An exposed β-strand flanked by a helix and an acidic loop poses a mixed chemical problem: a partner must contend with backbone polar groups, nonpolar side chains and charges, all in competition with water. Here that site belongs to a methyltransferase domain from Archaeoglobi, and the partner is an 86-residue minibinder. The structures and the effect of every replacement are computed, not measured.

Target sequence: MGHRFSGRPEELWSERRRQIMPTDVFEREVISRVRGRRGTAVDYGAGSGYFTEVLARHFRRVYAIDAEWKMVEALRAEMEKRGIANVGAILSDRPVDFDFPVDFILFSNVLHEVDEPEELVEWSRIARFVCVIDWKKVETDFGPLLDERIGEEEMRELLEKHFSSVVSLDIYPYHYVLICHNEEDGLDETD

Starting binder: MMWKEILDLLVELPEMDDPAEQLARIDRKQRRFDAFLDSYDAFADEAQRREVKRQVDEAFDQARDYVRSGSPSRPMTLIVPKLPRR

Initially, the binder's first helix lies against target R61, Y63 and I90, while its short strand pairs with the backbone of target A89. Each candidate is compared with the parent sequence, the best design up to that point.

The first candidate carries L to R at position 10, where the first helix rests a leucine against target Y63 and I90. With arginine installed, the binder is predicted to be inferior. No reliable pose emerges, plausibly because a charged group is costly to bury on this nonpolar patch.

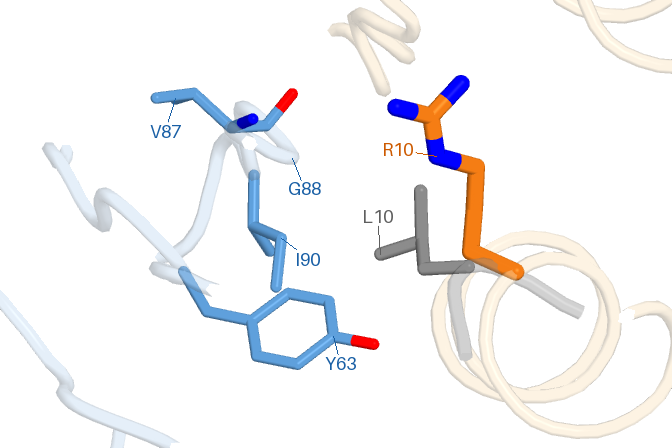
L to R at position 10, with the old side chain gray, the new one orange and target Y63, V87, G88 and I90 blue. Throughout, dashed lines are the polar contacts of just the one model drawn; the text counts only contacts that most of the models share.

In the binder's strand, T to N at position 77 replaces a threonine touching target R76. With asparagine in place, predicted binding falls. The binder again cannot be placed with confidence; losing threonine's β-branching, which favors an extended backbone, may be responsible.

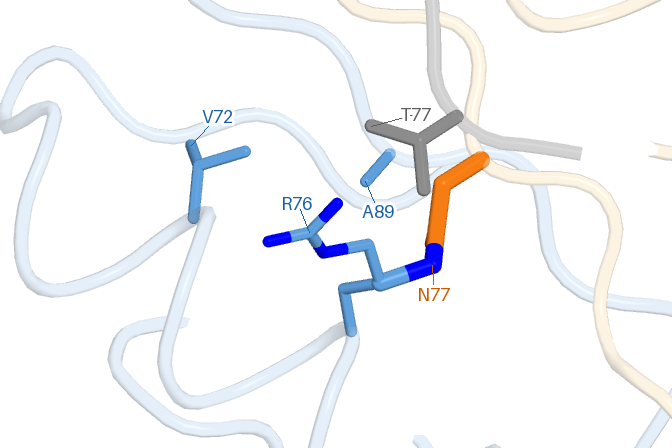
T to N at position 77, with target V72, R76 and A89.

V to F at position 11 alters a first-helix residue that contacts target R61. The replacement merits attention because it improves modelled binding, and it enters the parent sequence. Phenylalanine reaches target R61, Y63, N86, V87 and G88, probably covering surface that valine is too small to span. The pose also shifts: binder W3 gains a hydrogen bond to target D97, and binder K4 trades its salt bridge with target D99 for contact with F100.

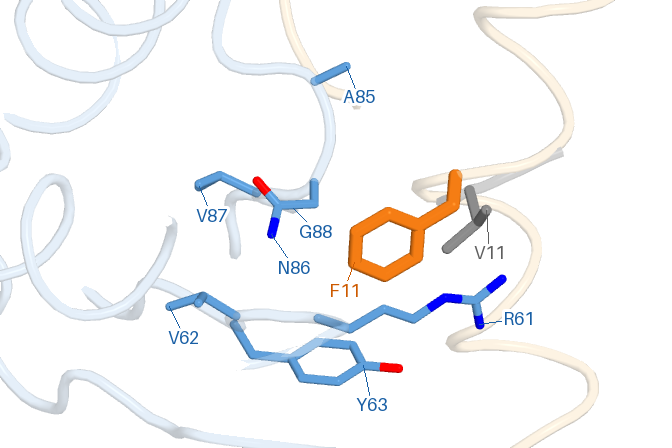
V to F at position 11 near target R61, Y63 and N86 to G88, with the old binder laid onto the new pose.

The next candidate combines W to R at position 3 with P to Y at position 75. The helical tryptophan engages target D97 and D99, and the loop proline touches target R76. With both installed, the binder is expected to be about equivalent, and neither is kept. Arginine forms a salt bridge with target D97, while tyrosine lies against target W69, V72 and L91. Their effects may be small or may cancel.

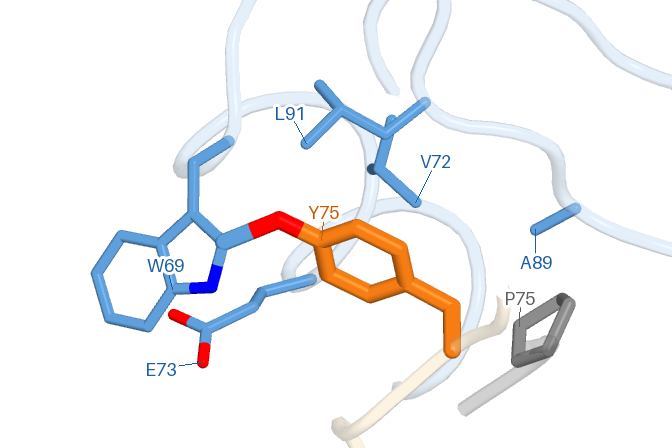
P to Y at position 75 near target W69, V72 and L91, with the old binder laid onto the new pose.

P to V at position 75 replaces the same proline beside target R76. With valine in place, predicted binding rises sharply, and the replacement is carried forward. Valine keeps that contact and adds target M79 and V87, suggesting a good nonpolar fit between the target's helix and strand. Neighboring binder R74 also gains contacts with target E80 and A85, although binder W3 loses its hydrogen bond to target D97.

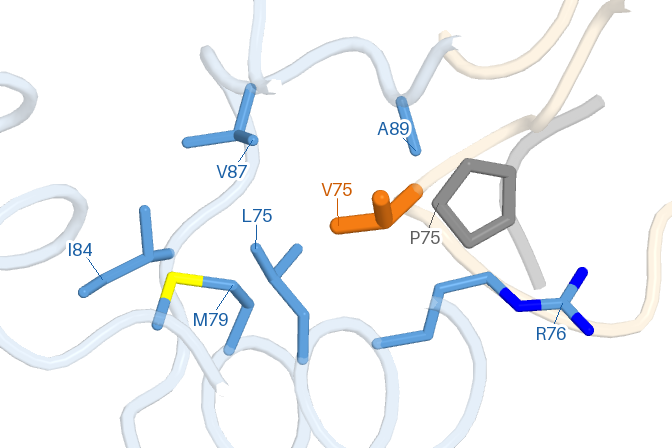
P to V at position 75, with target R76, M79 and V87.

W to Y at position 3 comes together with T to V at position 77. The tryptophan lies on target D97 and D99, the threonine on target V72 and A89. The pair is notable because it improves computed binding, and both join the parent sequence. Tyrosine restores a hydrogen bond to target D97, and valine adds contact with target W69 and R76. Binder K82 also gains a salt bridge to target D97. Either replacement could account for the gain.

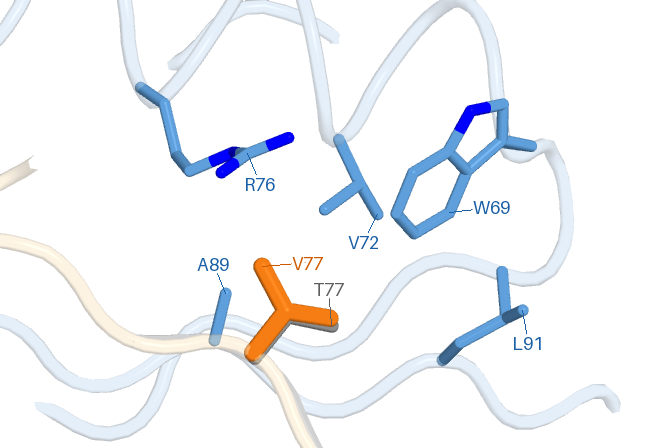
T to V at position 77, with target W69, V72, R76 and A89.

F to V at position 33, a second-helix site without steady target contact, accompanies V to T at position 77, which removes the valine just introduced against target W69, V72, R76 and A89. With these installed, the binder is predicted to be superior, and both are retained. Binder V33 makes no steady contact either, and threonine keeps all of valine's partners except target R76. The contacts do not explain the improvement.

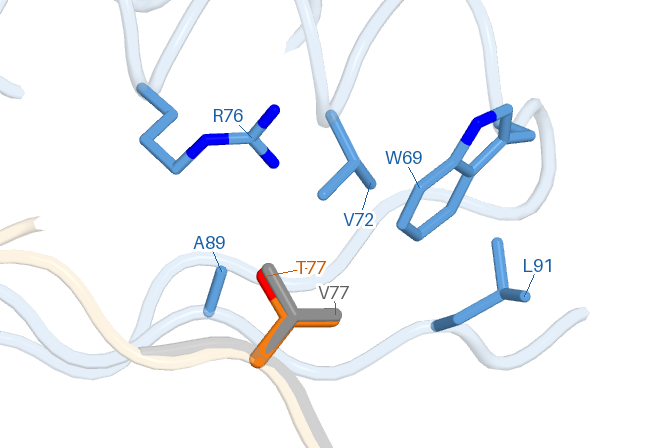
V to T at position 77, with target W69, V72, R76 and A89.

Y to R at position 3 exchanges the tyrosine that hydrogen-bonds to target D97 and lies against D97 and D99. With arginine in place, predicted binding falls steeply. Arginine forms a salt bridge with target D97 but no longer rests on D99, while binder K82 loses its own bridge to D97 and sits near the like-charged target R94. The new ion pair seems merely to displace an existing one, at the cost of the ring's packing.

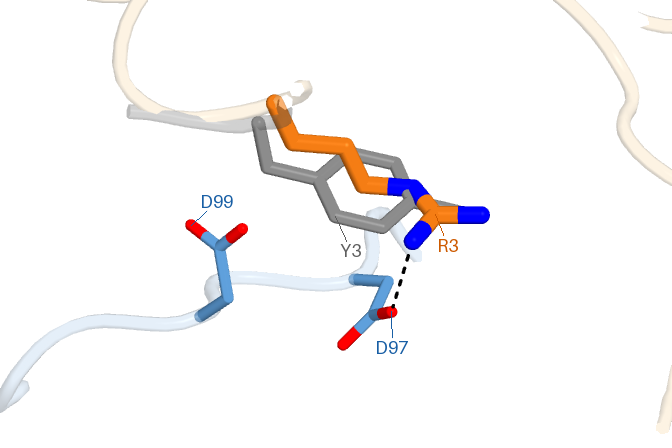
Y to R at position 3, with target D97 and D99.

V to D at position 75 changes the valine seated among target R76, M79 and V87. The replacement is instructive because it severely impairs modelled binding. Aspartate touches target R76 and makes a backbone hydrogen bond to it, but abandons M79 and V87, and binder M76 loses its backbone pairing with target A89. A carboxylate probably cannot repay the cost of shedding water here.

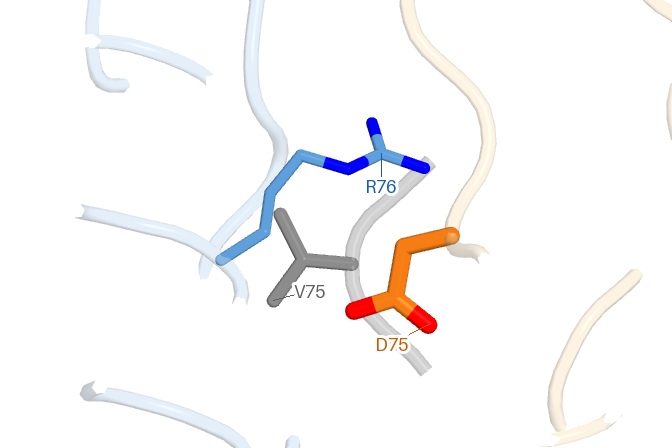
V to D at position 75 near target R76, with the old binder laid onto the new pose.

M to H at position 1 is paired with K to I at position 4. Both original residues make backbone hydrogen bonds to target D99, and the lysine also touches target F100. With the pair installed, the binder is expected to be inferior. Isoleucine preserves lysine's contacts, whereas histidine only grazes target D99. The lost hydrogen bond or the lost positive charge near an acidic loop could be responsible.

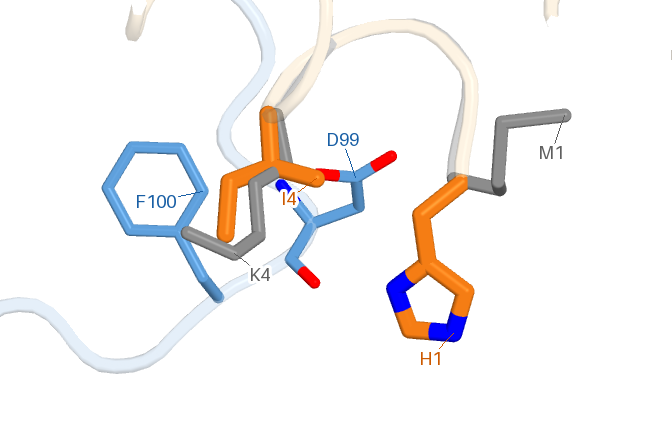
M to H at position 1 and K to I at position 4, with target D99 and F100.

In the binder's tail, R to H at position 85 replaces an arginine salt-bridged to target D97. With histidine in place, predicted binding stays about level, and the parent sequence stands. Histidine scarcely reaches target D97, so this bridge appears to contribute little.

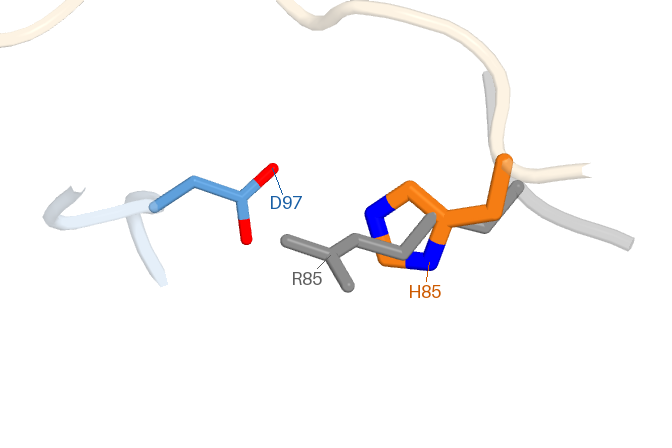
R to H at position 85, with target D97.

V to Q at position 75 again alters the contact with target R76, M79 and V87. It deserves notice because it weakens computed binding. Glutamine retains target R76 and M79 and hydrogen-bonds to the backbone of target I84, but loses V87, and binder M76 no longer pairs with target A89. The added polar bond apparently cannot substitute for valine's compact fit.

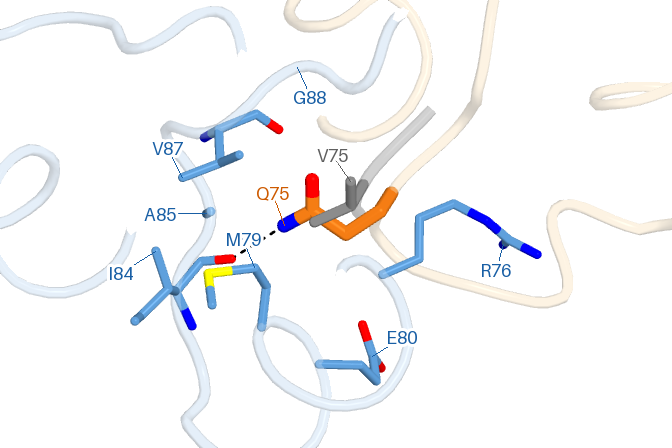
V to Q at position 75, with target R76, M79, I84 and V87.

Another candidate joins D to Y at position 8 with V to W at position 80. The helical aspartate forms a salt bridge with target R61, and the loop valine touches target I90 and V96. With both installed, the binder is predicted to be far inferior. Tyrosine hydrogen-bonds to target R61 and touches F100, and tryptophan keeps valine's partners. However, binder L7 moves from target I90 to V96, and binder V75 loses target M79. Added bulk may unseat these contacts, though its effect cannot be separated from that of the lost salt bridge.

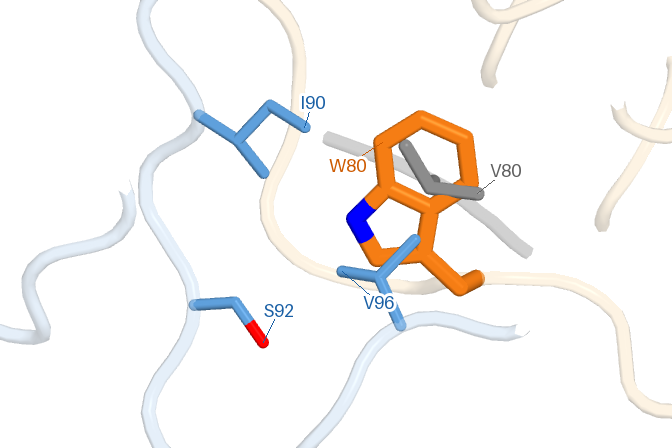
V to W at position 80, with target I90, S92 and V96.

M to H at position 2 alters the start of the first helix, where the backbone hydrogen-bonds to target D99. With histidine in place, predicted binding drops sharply. That bond disappears, and binder L7 loses target I90. Free backbone amides at a helix's start suit a carboxylate, and histidine may disturb their alignment.

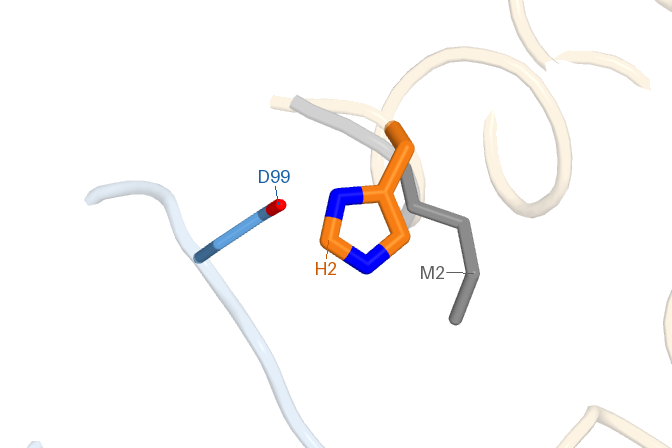
M to H at position 2, with target D99.

R to Y at position 85 returns to the tail arginine paired with target D97. It is informative because it leaves modelled binding essentially unmoved, and it is not retained. Tyrosine makes no steady contact, again suggesting a dispensable bridge.

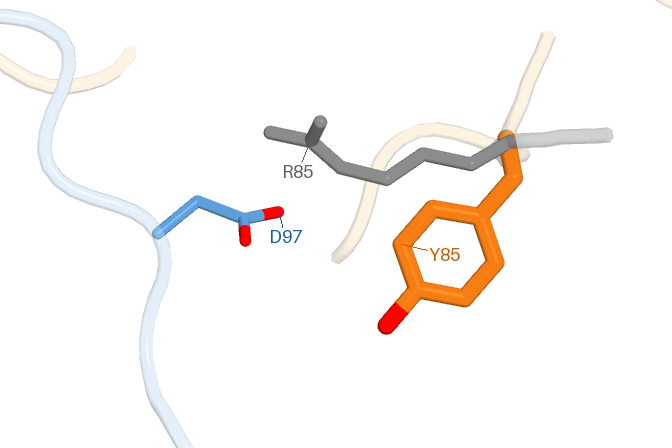
R to Y at position 85, with target D97.

T to V at position 77 is next combined with K to R at position 82. The threonine touches target W69, V72 and A89, and the loop lysine pairs with target D97. With these installed, the binder is expected to be about equivalent, so the parent sequence stands. Valine adds contact with target R76, while arginine leaves target D97, hydrogen-bonds to the backbone of target P95 and approaches the positive R94 beside it. Gains and losses may balance.

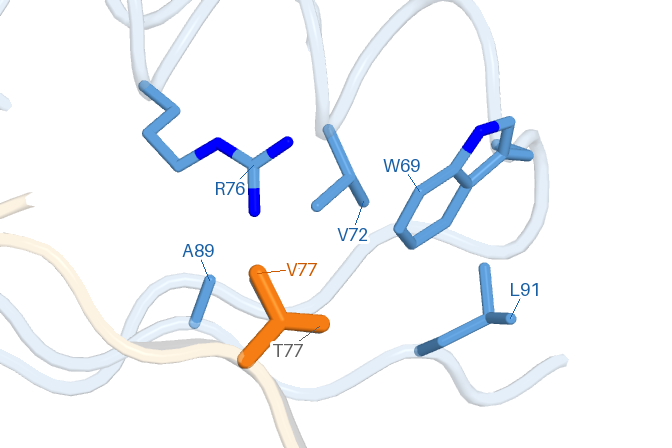
T to V at position 77, with target W69, V72, R76 and A89.

The best design overall differs from the start by carrying Y3, F11, V33 and V75, and is predicted to bind far better, with a confidently modelled interface.

Final binder: MMYKEILDLLFELPEMDDPAEQLARIDRKQRRVDAFLDSYDAFADEAQRREVKRQVDEAFDQARDYVRSGSPSRVMTLIVPKLPRR

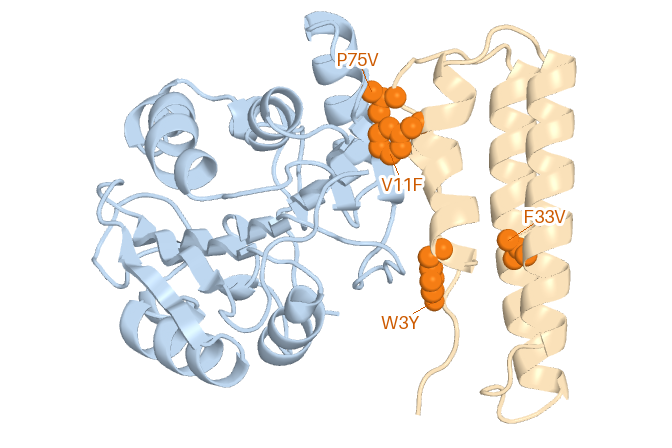
The whole final complex, with the target pale blue, the binder pale orange and side chains that differ from the start as orange spheres.

The predictions favor a binder whose strand pairs through M76 and L78 with the backbone of target A89 and L91, with nonpolar packing on either side. On the binder's helix, this means leucines at positions 7 and 10 against target Y63 and I90, and an aromatic ring at position 11. Near the strand, it means a compact nonpolar residue at position 75 against target M79 and V87, and a β-branched threonine or valine at position 77. The target's acidic loop is best met by backbone hydrogen bonds from the binder's first residues to D99, and by binder Y3 and K82 at D97, whereas binder position 85 is permissive. The predictions disfavor arginine in place of binder Y3 or L10, aspartate or glutamine at position 75, asparagine at position 77 and histidine at position 2. They also disfavor, as pairs, histidine at position 1 with isoleucine at position 4, and large aromatics at positions 8 and 80.